Changes to a nanobody against a cnidarian UspA domain-containing protein

The target, a UspA domain-containing protein from Cnidaria: MASKGNLNLLCVDGSSHSDRAFEWYSSHYHREGDRIGICTIHEIPYVPMGLYEDGLMLSEAAYPQLLNDSVNKSKEICETFKQRCLDIAKVNPEIYCITAEDSVGNTICKVAKDNNASTIIIGQRGLGAIRRTLLGSVSDYVVHHSHIPTIVVPATQ

The starting nanobody, numbered sequentially along the chain: QVQLVESGGGLVQAGDSLRLSCAASGRTSSTYSMGWFRQALGKEREFVAVIRWSSGSTYYTDSVKGRFTISRDNAKNTVYLQMNSLKPEDTAVYYCARSDYYWDGLIPNPNVYDYWGQGTQVTVSS

Here is the predicted structure of the unmutated complex.
Amino acid sequence: MASKGNLNLLCVDGSSHSDRAFEWYSSHYHREGDRIGICTIHEIPYVPMGLYEDGLMLSEAAYPQLLNDSVNKSKEICETFKQRCLDIAKVNPEIYCITAEDSVGNTICKVAKDNNASTIIIGQRGLGAIRRTLLGSVSDYVVHHSHIPTIVVPATQ
Amino acid sequence: QVQLVESGGGLVQAGDSLRLSCAASGRTSSTYSMGWFRQALGKEREFVAVIRWSSGSTYYTDSVKGRFTISRDNAKNTVYLQMNSLKPEDTAVYYCARSDYYWDGLIPNPNVYDYWGQGTQVTVSS
């Protein structure tokens, strides 16, 4: 059932970049009647191929727990931002915990399109060499490929 | 808290049909997917079928494709599993499952489902 109001999709990963994006959104962009979508990207954990001795058996035995821990971590991030939406914006958000198959940016674009998001809000990646966050190269991809208005919140001090 | 209540199980003959129902109650502000798993005696719980609430998209394990149909009734917060051409191999306890999170992967993985029913027994005799 579609709700009334624009859906603003916030892409978060629990980093300081996503915290700033949420704070900016809640302070400056959120309007009464807007819907909030919290989108986190769950990356499937990499399991090294330890095939030399009993490595296959060890990897096979450990993988279900690694996956479960990863799923639970994603839920924790979602619950944190859900509570912030309730406390600050007084909105019960829609929660999207999405497994990235090929590309985090493409996955965000797919979710935004599939759910008719009006706006995507994403933080800019901070300074550093290479960061494995969904907010760096992800924001660049989303701006170029989503065809949905996208707000990139700068990394400011 | 969400509660899931299954019904419709029973004893039938091979080739017969059964329809399972699962009604959700409690606080249900966001339903992203609901579906069915089953567990035969001495075996692990396995994925059967799921429906995504918003899109209506359905997914089935290979062994039931073409025989089982999952559907939903949004007004009743209920999911159904129509099981046709039942085989003795379909004998199991069938569990309703629900996720409050939109997962675009891991559909067969039970760890992404947050709520489970108590199960309903389906027995198919030869």

All structures and outcomes here came from computational prediction, and none was confirmed by experiment.

Step 1. The first change was D104N, in the binder's CDR3, where Asp104 formed a salt bridge with target Lys110. Predicted affinity went up, and the variant became the parent sequence. Asn104 gave up the salt bridge but packed against target Ile98 and Thr99, made a backbone-to-backbone hydrogen bond with Cys97 and hydrogen-bonded to the backbone of Thr99. A neutral side chain probably let the loop lie closer along this target strand, which seemed to be worth more than the charge pair.

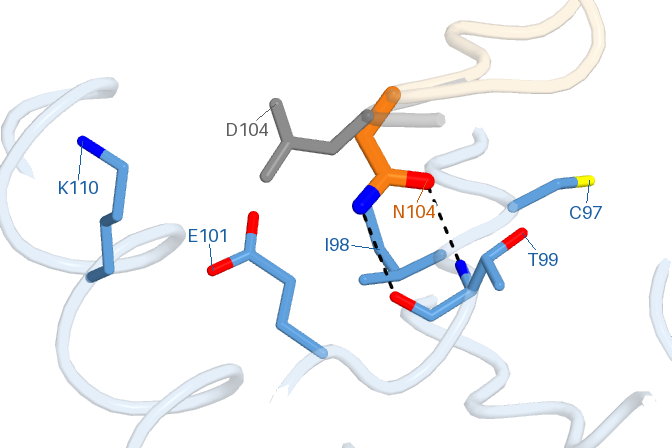
D104N near target Cys97, Ile98, Thr99 and Lys110, with the old side chain in gray, the new one in orange and target residues in blue. These views use one predicted model apiece and draw its polar contacts as dashes; the text counts only contacts that most of the models share.

Step 2. Y101F removed the hydroxyl from a CDR3 tyrosine that packed against target Cys78, Ile95 and Cys97 and hydrogen-bonded to Glu79. After this change, the binder was predicted to bind much as before, so the parent sequence stayed. Phe101 kept the packing and simply rested against Glu79, while binder Trp103 lost touch with target His42. The ring, wedged between a target helix and strand, apparently mattered more than its hydrogen bond.

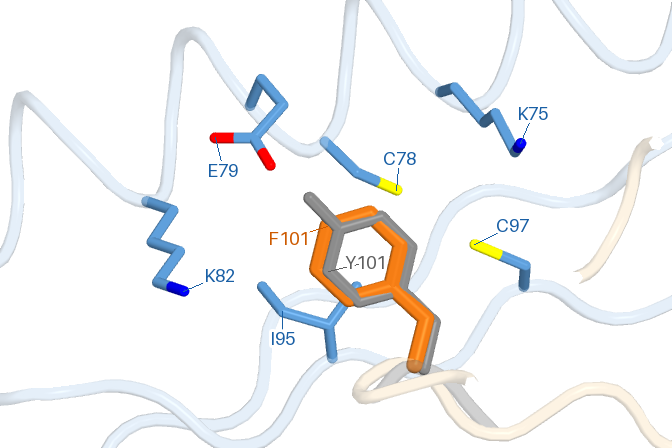
Y101F with target Cys78, Glu79, Ile95 and Cys97.

Step 3. S99T added a methyl group to a CDR3 serine that had no consistent contact with the target. Set against the parent sequence, the variant was a stronger binder in the prediction, and it was carried forward. Thr99 made no consistent contact either, and binder Asn111 lost a hydrogen bond to target Asn72, so the contacts did not explain the gain. A beta-branched residue may have steadied the base of the loop.

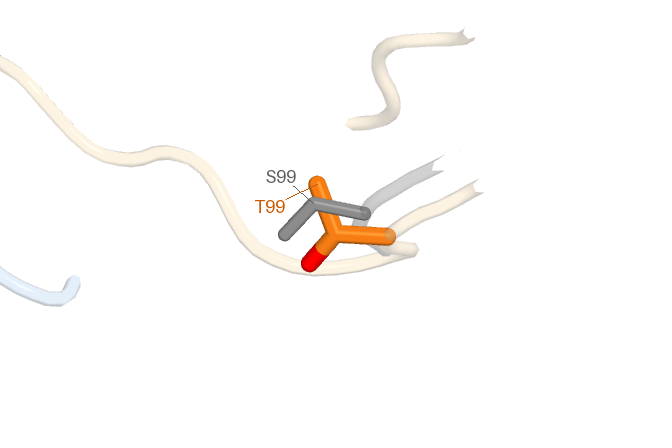
S99T, with no target residue near enough to be drawn.

Step 4. N109L replaced a CDR3 asparagine that hydrogen-bonded to target Asn68. With leucine there, the target was expected to be held more tightly, and the change was kept. Leu109 packed against target Leu67, and binder Asn111 picked up hydrogen bonds to Asn72 and the backbone of Asn68. Pairing two leucines likely buried a greasy spot on the helix, while Asn111 took over the polar work.

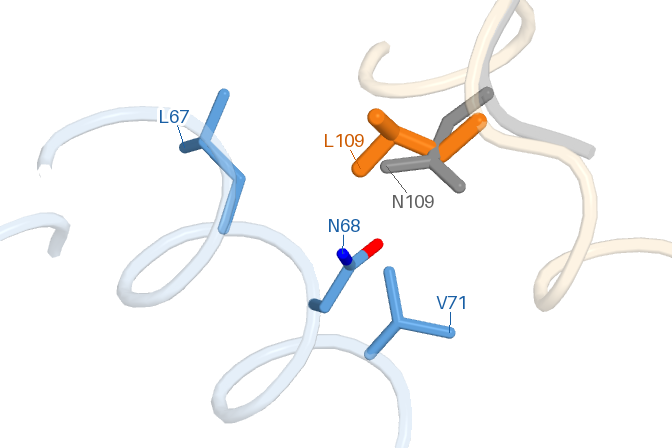
N109L beside target Leu67, Asn68 and Val71.

Step 5. W103L shrank the CDR3 tryptophan that lay against target Val71, Lys75 and Cys97. The variant was predicted to associate far less readily than the parent sequence and was dropped. It could not be placed on the target with any confidence, so there were no new contacts to interpret. The broad indole had bridged helix and strand, and leucine was presumably too small to do the same.

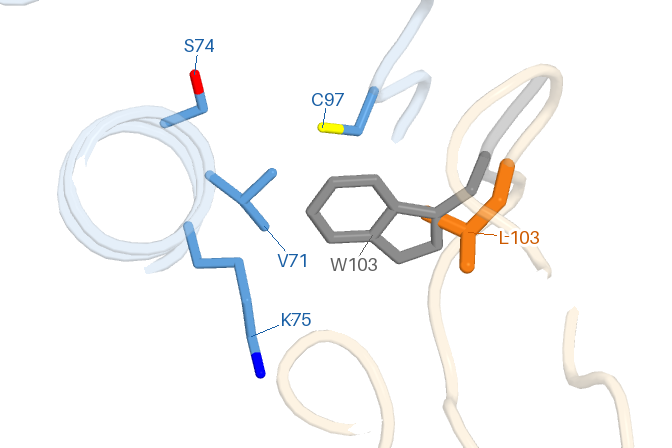
W103L with target Val71, Ser74, Lys75 and Cys97.

Step 6. Y101F came up again, now on the parent sequence carrying S99T and N109L, where Tyr101 touched target Ile95 and Cys97 and hydrogen-bonded to Glu79. Predicted affinity was flat, and the tyrosine stayed. Phe101 packed against those residues and Cys78, while binder Leu106 lost contact with target Leu67. As in step 2, the hydroxyl looked dispensable.

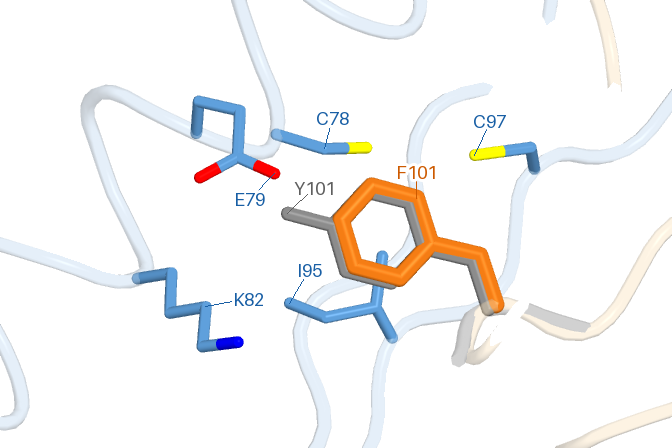
Y101F among target Cys78, Glu79, Ile95 and Cys97.

Step 7. N104L put a hydrophobic side chain in place of the binder asparagine that packed against target Ile98 and Thr99 and hydrogen-bonded to the Thr99 backbone. After the change, the binder was predicted to bind more loosely, so Asn104 was retained. Leu104 made backbone-to-backbone bonds with Cys97 and Thr99 and still touched Ile98, but binder Tyr102 lost its own contact with Ile98. The branched, nonpolar side chain may have crowded its neighbor at a strand edge better suited to a compact polar residue.

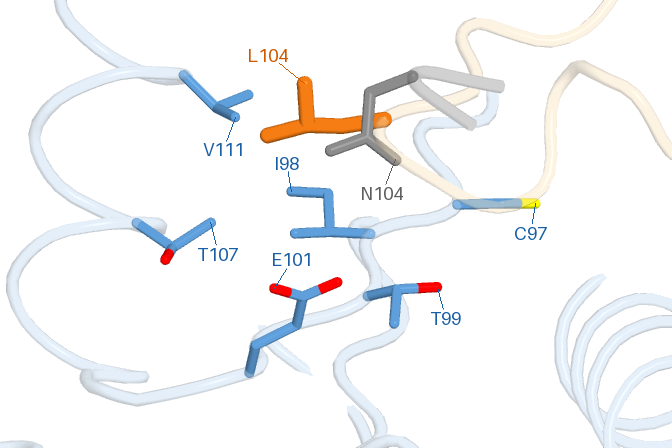
N104L alongside target Cys97, Ile98 and Thr99.

Step 8. Y101W enlarged the binder ring that sat on target Ile95 and Cys97 and hydrogen-bonded to Glu79. Compared with the parent sequence, the variant was computed to be an equivalent binder, and it was not taken up. Trp101 packed against Lys75, Cys78 and Glu79 as well as Ile95 and Cys97, without the hydrogen bond. The site seemed to accept any of these aromatic rings without rewarding extra size.

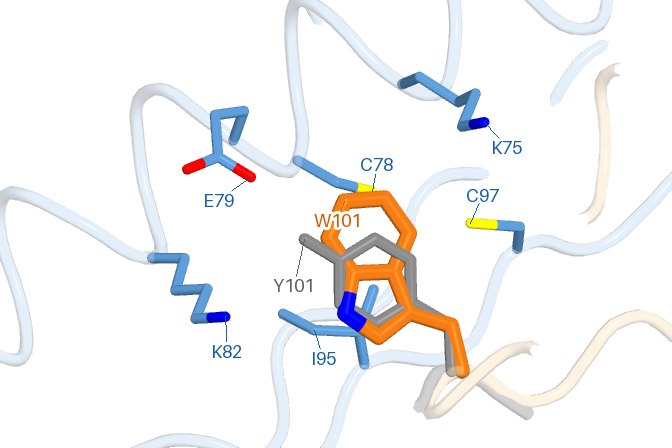
Y101W with target Lys75, Cys78, Glu79, Ile95 and Cys97.

Step 9. S30N altered a CDR1 serine that only grazed target Glu94 and Tyr96. With asparagine in its place, the target was expected to be held about as tightly, and the parent sequence stood. Asn30 brushed Arg35 and Glu94, and binder Leu106 lost contact with target Leu67. Position 30 was probably too peripheral for a swap between small polar residues to matter.

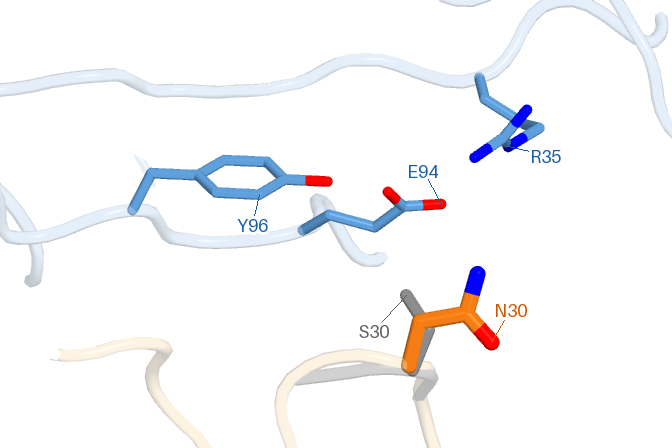
S30N near target Arg35, Glu94 and Tyr96.

Step 10. N111Y replaced a CDR3 asparagine that packed against target Asn68 and Val71 and hydrogen-bonded to Asn72 and the Asn68 backbone, while its own backbone bonded to Lys75. The variant was modelled as associating far less readily than the parent sequence and was discarded. Tyr111 kept only the Asn68 packing and the backbone bond to Lys75. Binder Leu106 lost Leu67 and Val71, and binder Val112 also lost Val71. The bulky ring likely pushed the loop away from the helix, besides sacrificing the amide's hydrogen bonds.

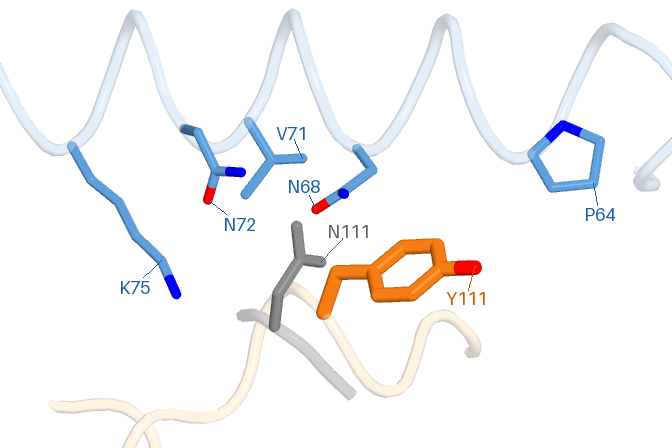
N111Y against target Asn68, Val71, Asn72 and Lys75.

Step 11. Y101I and N111G were made together. Binder Tyr101 had touched target Ile95, Cys97 and Glu79, and binder Asn111 had engaged Asn68, Val71, Asn72 and Lys75. Predicted affinity went down, and neither change was kept. Ile101 packed against Lys75, Ile95 and Cys97 with no bond to Glu79, and Gly111 retained just the backbone bond to Lys75. Losing either the ring or the amide could have been responsible, since neither change was tried alone.

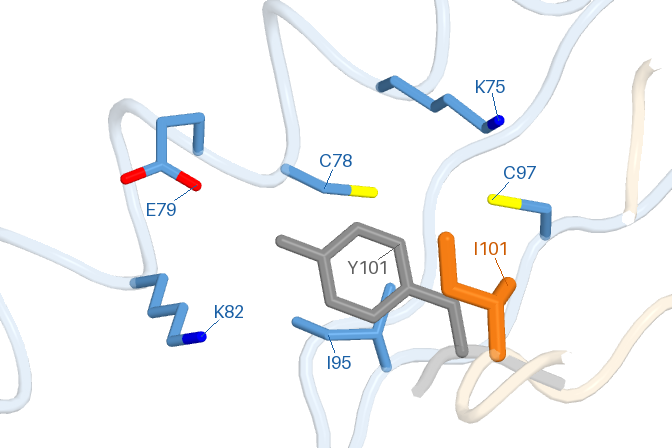
Y101I with target Lys75, Glu79, Ile95 and Cys97.

Step 12. D114N neutralized the CDR3 aspartate that formed a salt bridge with target Lys75. Afterward, the binder was predicted to bind about as it had before, so Asp114 remained. Asn114 made only glancing contact with Lys75. The salt bridge evidently added little, perhaps because water competes well for charges at the edge of an interface.

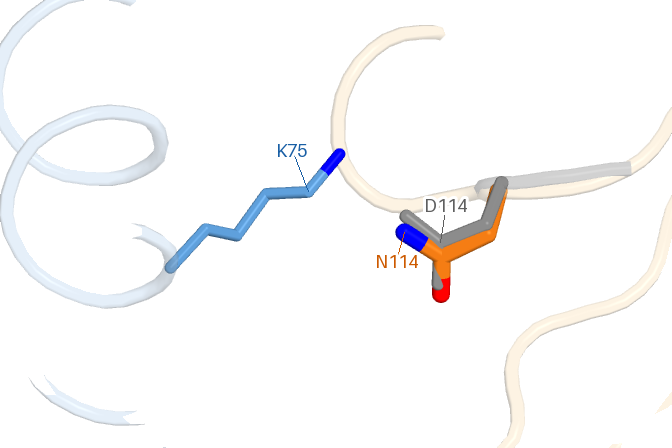
D114N next to target Lys75.

Step 13. S55D and N104S came as a pair. Ser55, in CDR2, had no consistent target contact, while binder Asn104 packed against target Ile98 and Thr99 and bonded to the Thr99 backbone. Set against the parent sequence, the variant was a stronger predicted binder, and both changes were carried forward. Asp55 also stayed clear of the target. Ser104 kept the Ile98 packing and the Thr99 bond, and made a backbone-to-backbone bond with Cys97. A small polar residue may have fitted the strand edge more snugly, but a longer-range effect of the new charge could not be excluded.

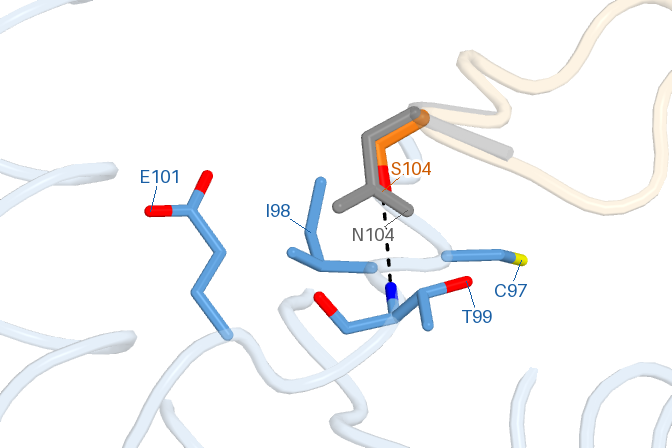
N104S alongside target Cys97, Ile98 and Thr99.

Step 14. T31F put an aromatic ring in place of a CDR1 threonine that packed against target Glu94 and Tyr96. With phenylalanine there, the target was expected to be held more weakly, and the change was left behind. Phe31 touched the same residues, so the contacts offered no clear explanation. The ring may just have been an awkward fit where threonine sufficed.

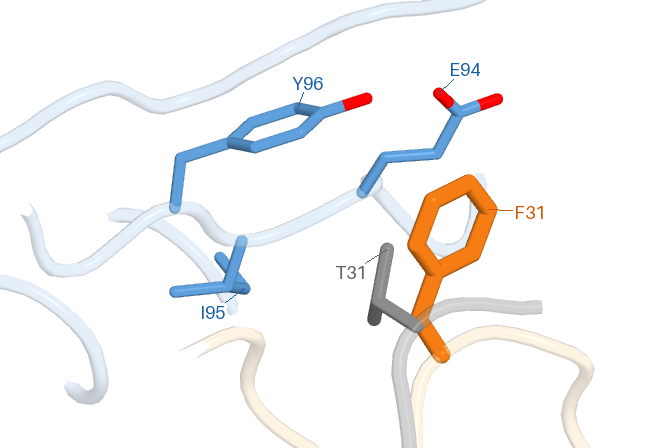
T31F with target Glu94, Ile95 and Tyr96.

Step 15. Y102I changed the CDR3 tyrosine whose backbone paired with target Ile95 and Cys97 and whose ring lay on Tyr96 and Ile98. The variant was predicted to associate less readily than the parent sequence, which was retained. Ile102 preserved the backbone pairing and the Tyr96 contact but no longer reached Ile98, and binder Thr31 lost Tyr96. Strand pairing therefore seemed to be only part of the job, with the ring covering the strand's hydrophobic face.

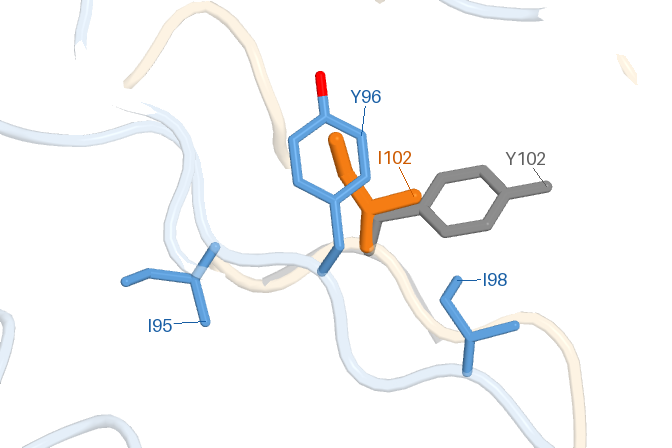
Y102I over target Ile95, Tyr96 and Ile98.

Step 16. Y101R was combined with Y113F. Binder Tyr101 had packed against target Cys78, Ile95 and Cys97 and bonded to Glu79, whereas binder Tyr113 only skimmed Lys75. Predicted affinity fell sharply, and both changes were dropped. Arg101 formed a salt bridge with Glu79 and packed against Ile95, Cys97 and Lys75, which put two positive charges close together. Phe113 made no consistent contact. Binder Trp103 and Leu106 lost target His42, while binder Leu109 and Asn111 gained contacts with Asn68. Charge repulsion and a shifted loop were plausible causes, though the two changes were not separated.

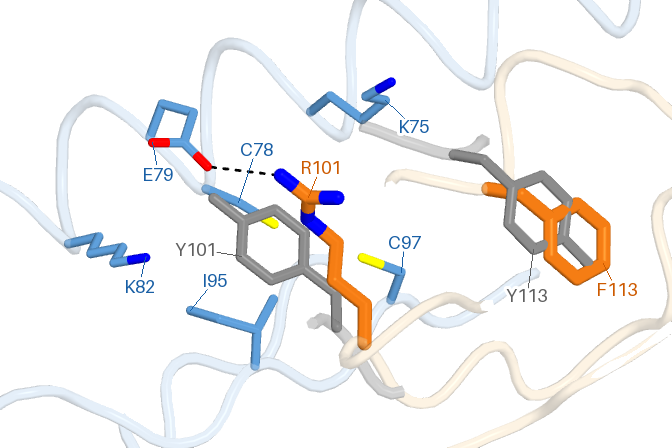
The Y101R, Y113F variant near target Lys75, Cys78, Glu79, Ile95 and Cys97.

Step 17. Y101F was paired with L106I. Binder Tyr101 had the same contacts as before, and Leu106, also in CDR3, packed against target His42, Ile44 and Val71. After these changes, the binder was predicted to bind far more loosely, and the parent sequence stayed. Phe101 packed against Lys75, Cys78, Glu79, Ile95 and Cys97, but Ile106 had no consistent contact. Binder Leu109 and Asn111 gained contacts with Asn68, and binder Asp114 came close to the like-charged target Glu79. Because Y101F alone had made little difference on earlier parent sequences, suspicion fell on L106I, whose branching nearer the backbone may have kept it from reaching the patch. It was never tried alone, however.

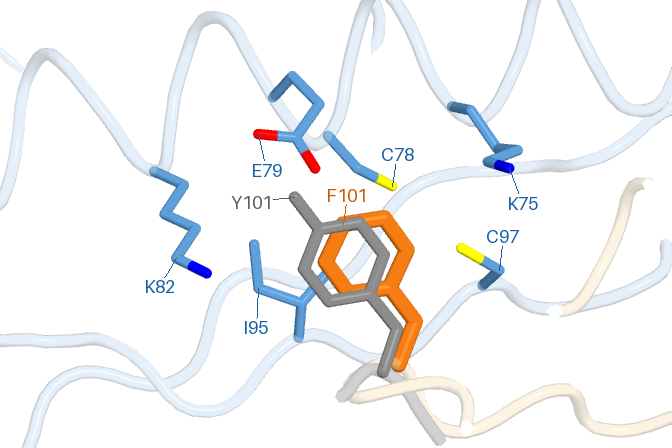
Y101F with target Lys75, Cys78, Glu79, Ile95 and Cys97.

The best design overall was the one from step 13, carrying S55D, S99T, D104S and N109L. It had a confidently modelled interface and was predicted to bind far better than the starting nanobody.

Its sequence: QVQLVESGGGLVQAGDSLRLSCAASGRTSSTYSMGWFRQALGKEREFVAVIRWSDGSTYYTDSVKGRFTISRDNAKNTVYLQMNSLKPEDTAVYYCARTDYYWSGLIPLPNVYDYWGQGTQVTVSS

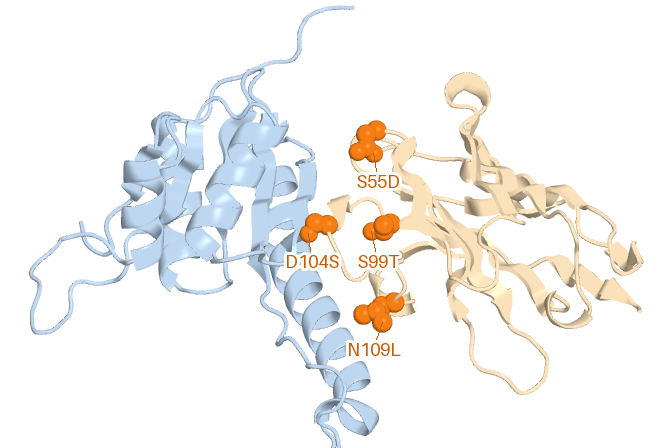
The whole final complex, with the target in pale blue, the binder in pale orange and side chains that differ from the start as orange spheres.

For this target, the predictions favored a CDR3 that paired with the strand from Ile95 to Thr99 while covering the neighboring helix from Leu67 to Glu79. On the binder, they favored tryptophan at 103 to bridge the two, tyrosine at 102 to cover target Tyr96 and Ile98, and an aromatic ring at 101, where tyrosine, phenylalanine and tryptophan were about equal. Position 104 did best small, neutral and polar. Along the helix, the preferred binder residues were Leu109 against target Leu67, Asn111 bonding to Asn68 and Asn72, and probably Leu106 against His42, Ile44 and Val71. Threonine at binder position 99 helped without any consistent target contact.

The predictions argued against shrinking the rings at binder positions 102 and 103, adding bulky rings at 31 or 111, and placing leucine at 104. Less certainly, they disfavored arginine at 101 and isoleucine at 106. Salt bridges to target Lys75 and Lys110 proved dispensable in the models, which mainly rewarded well-fitted packing and close hydrogen bonding along the strand and helix.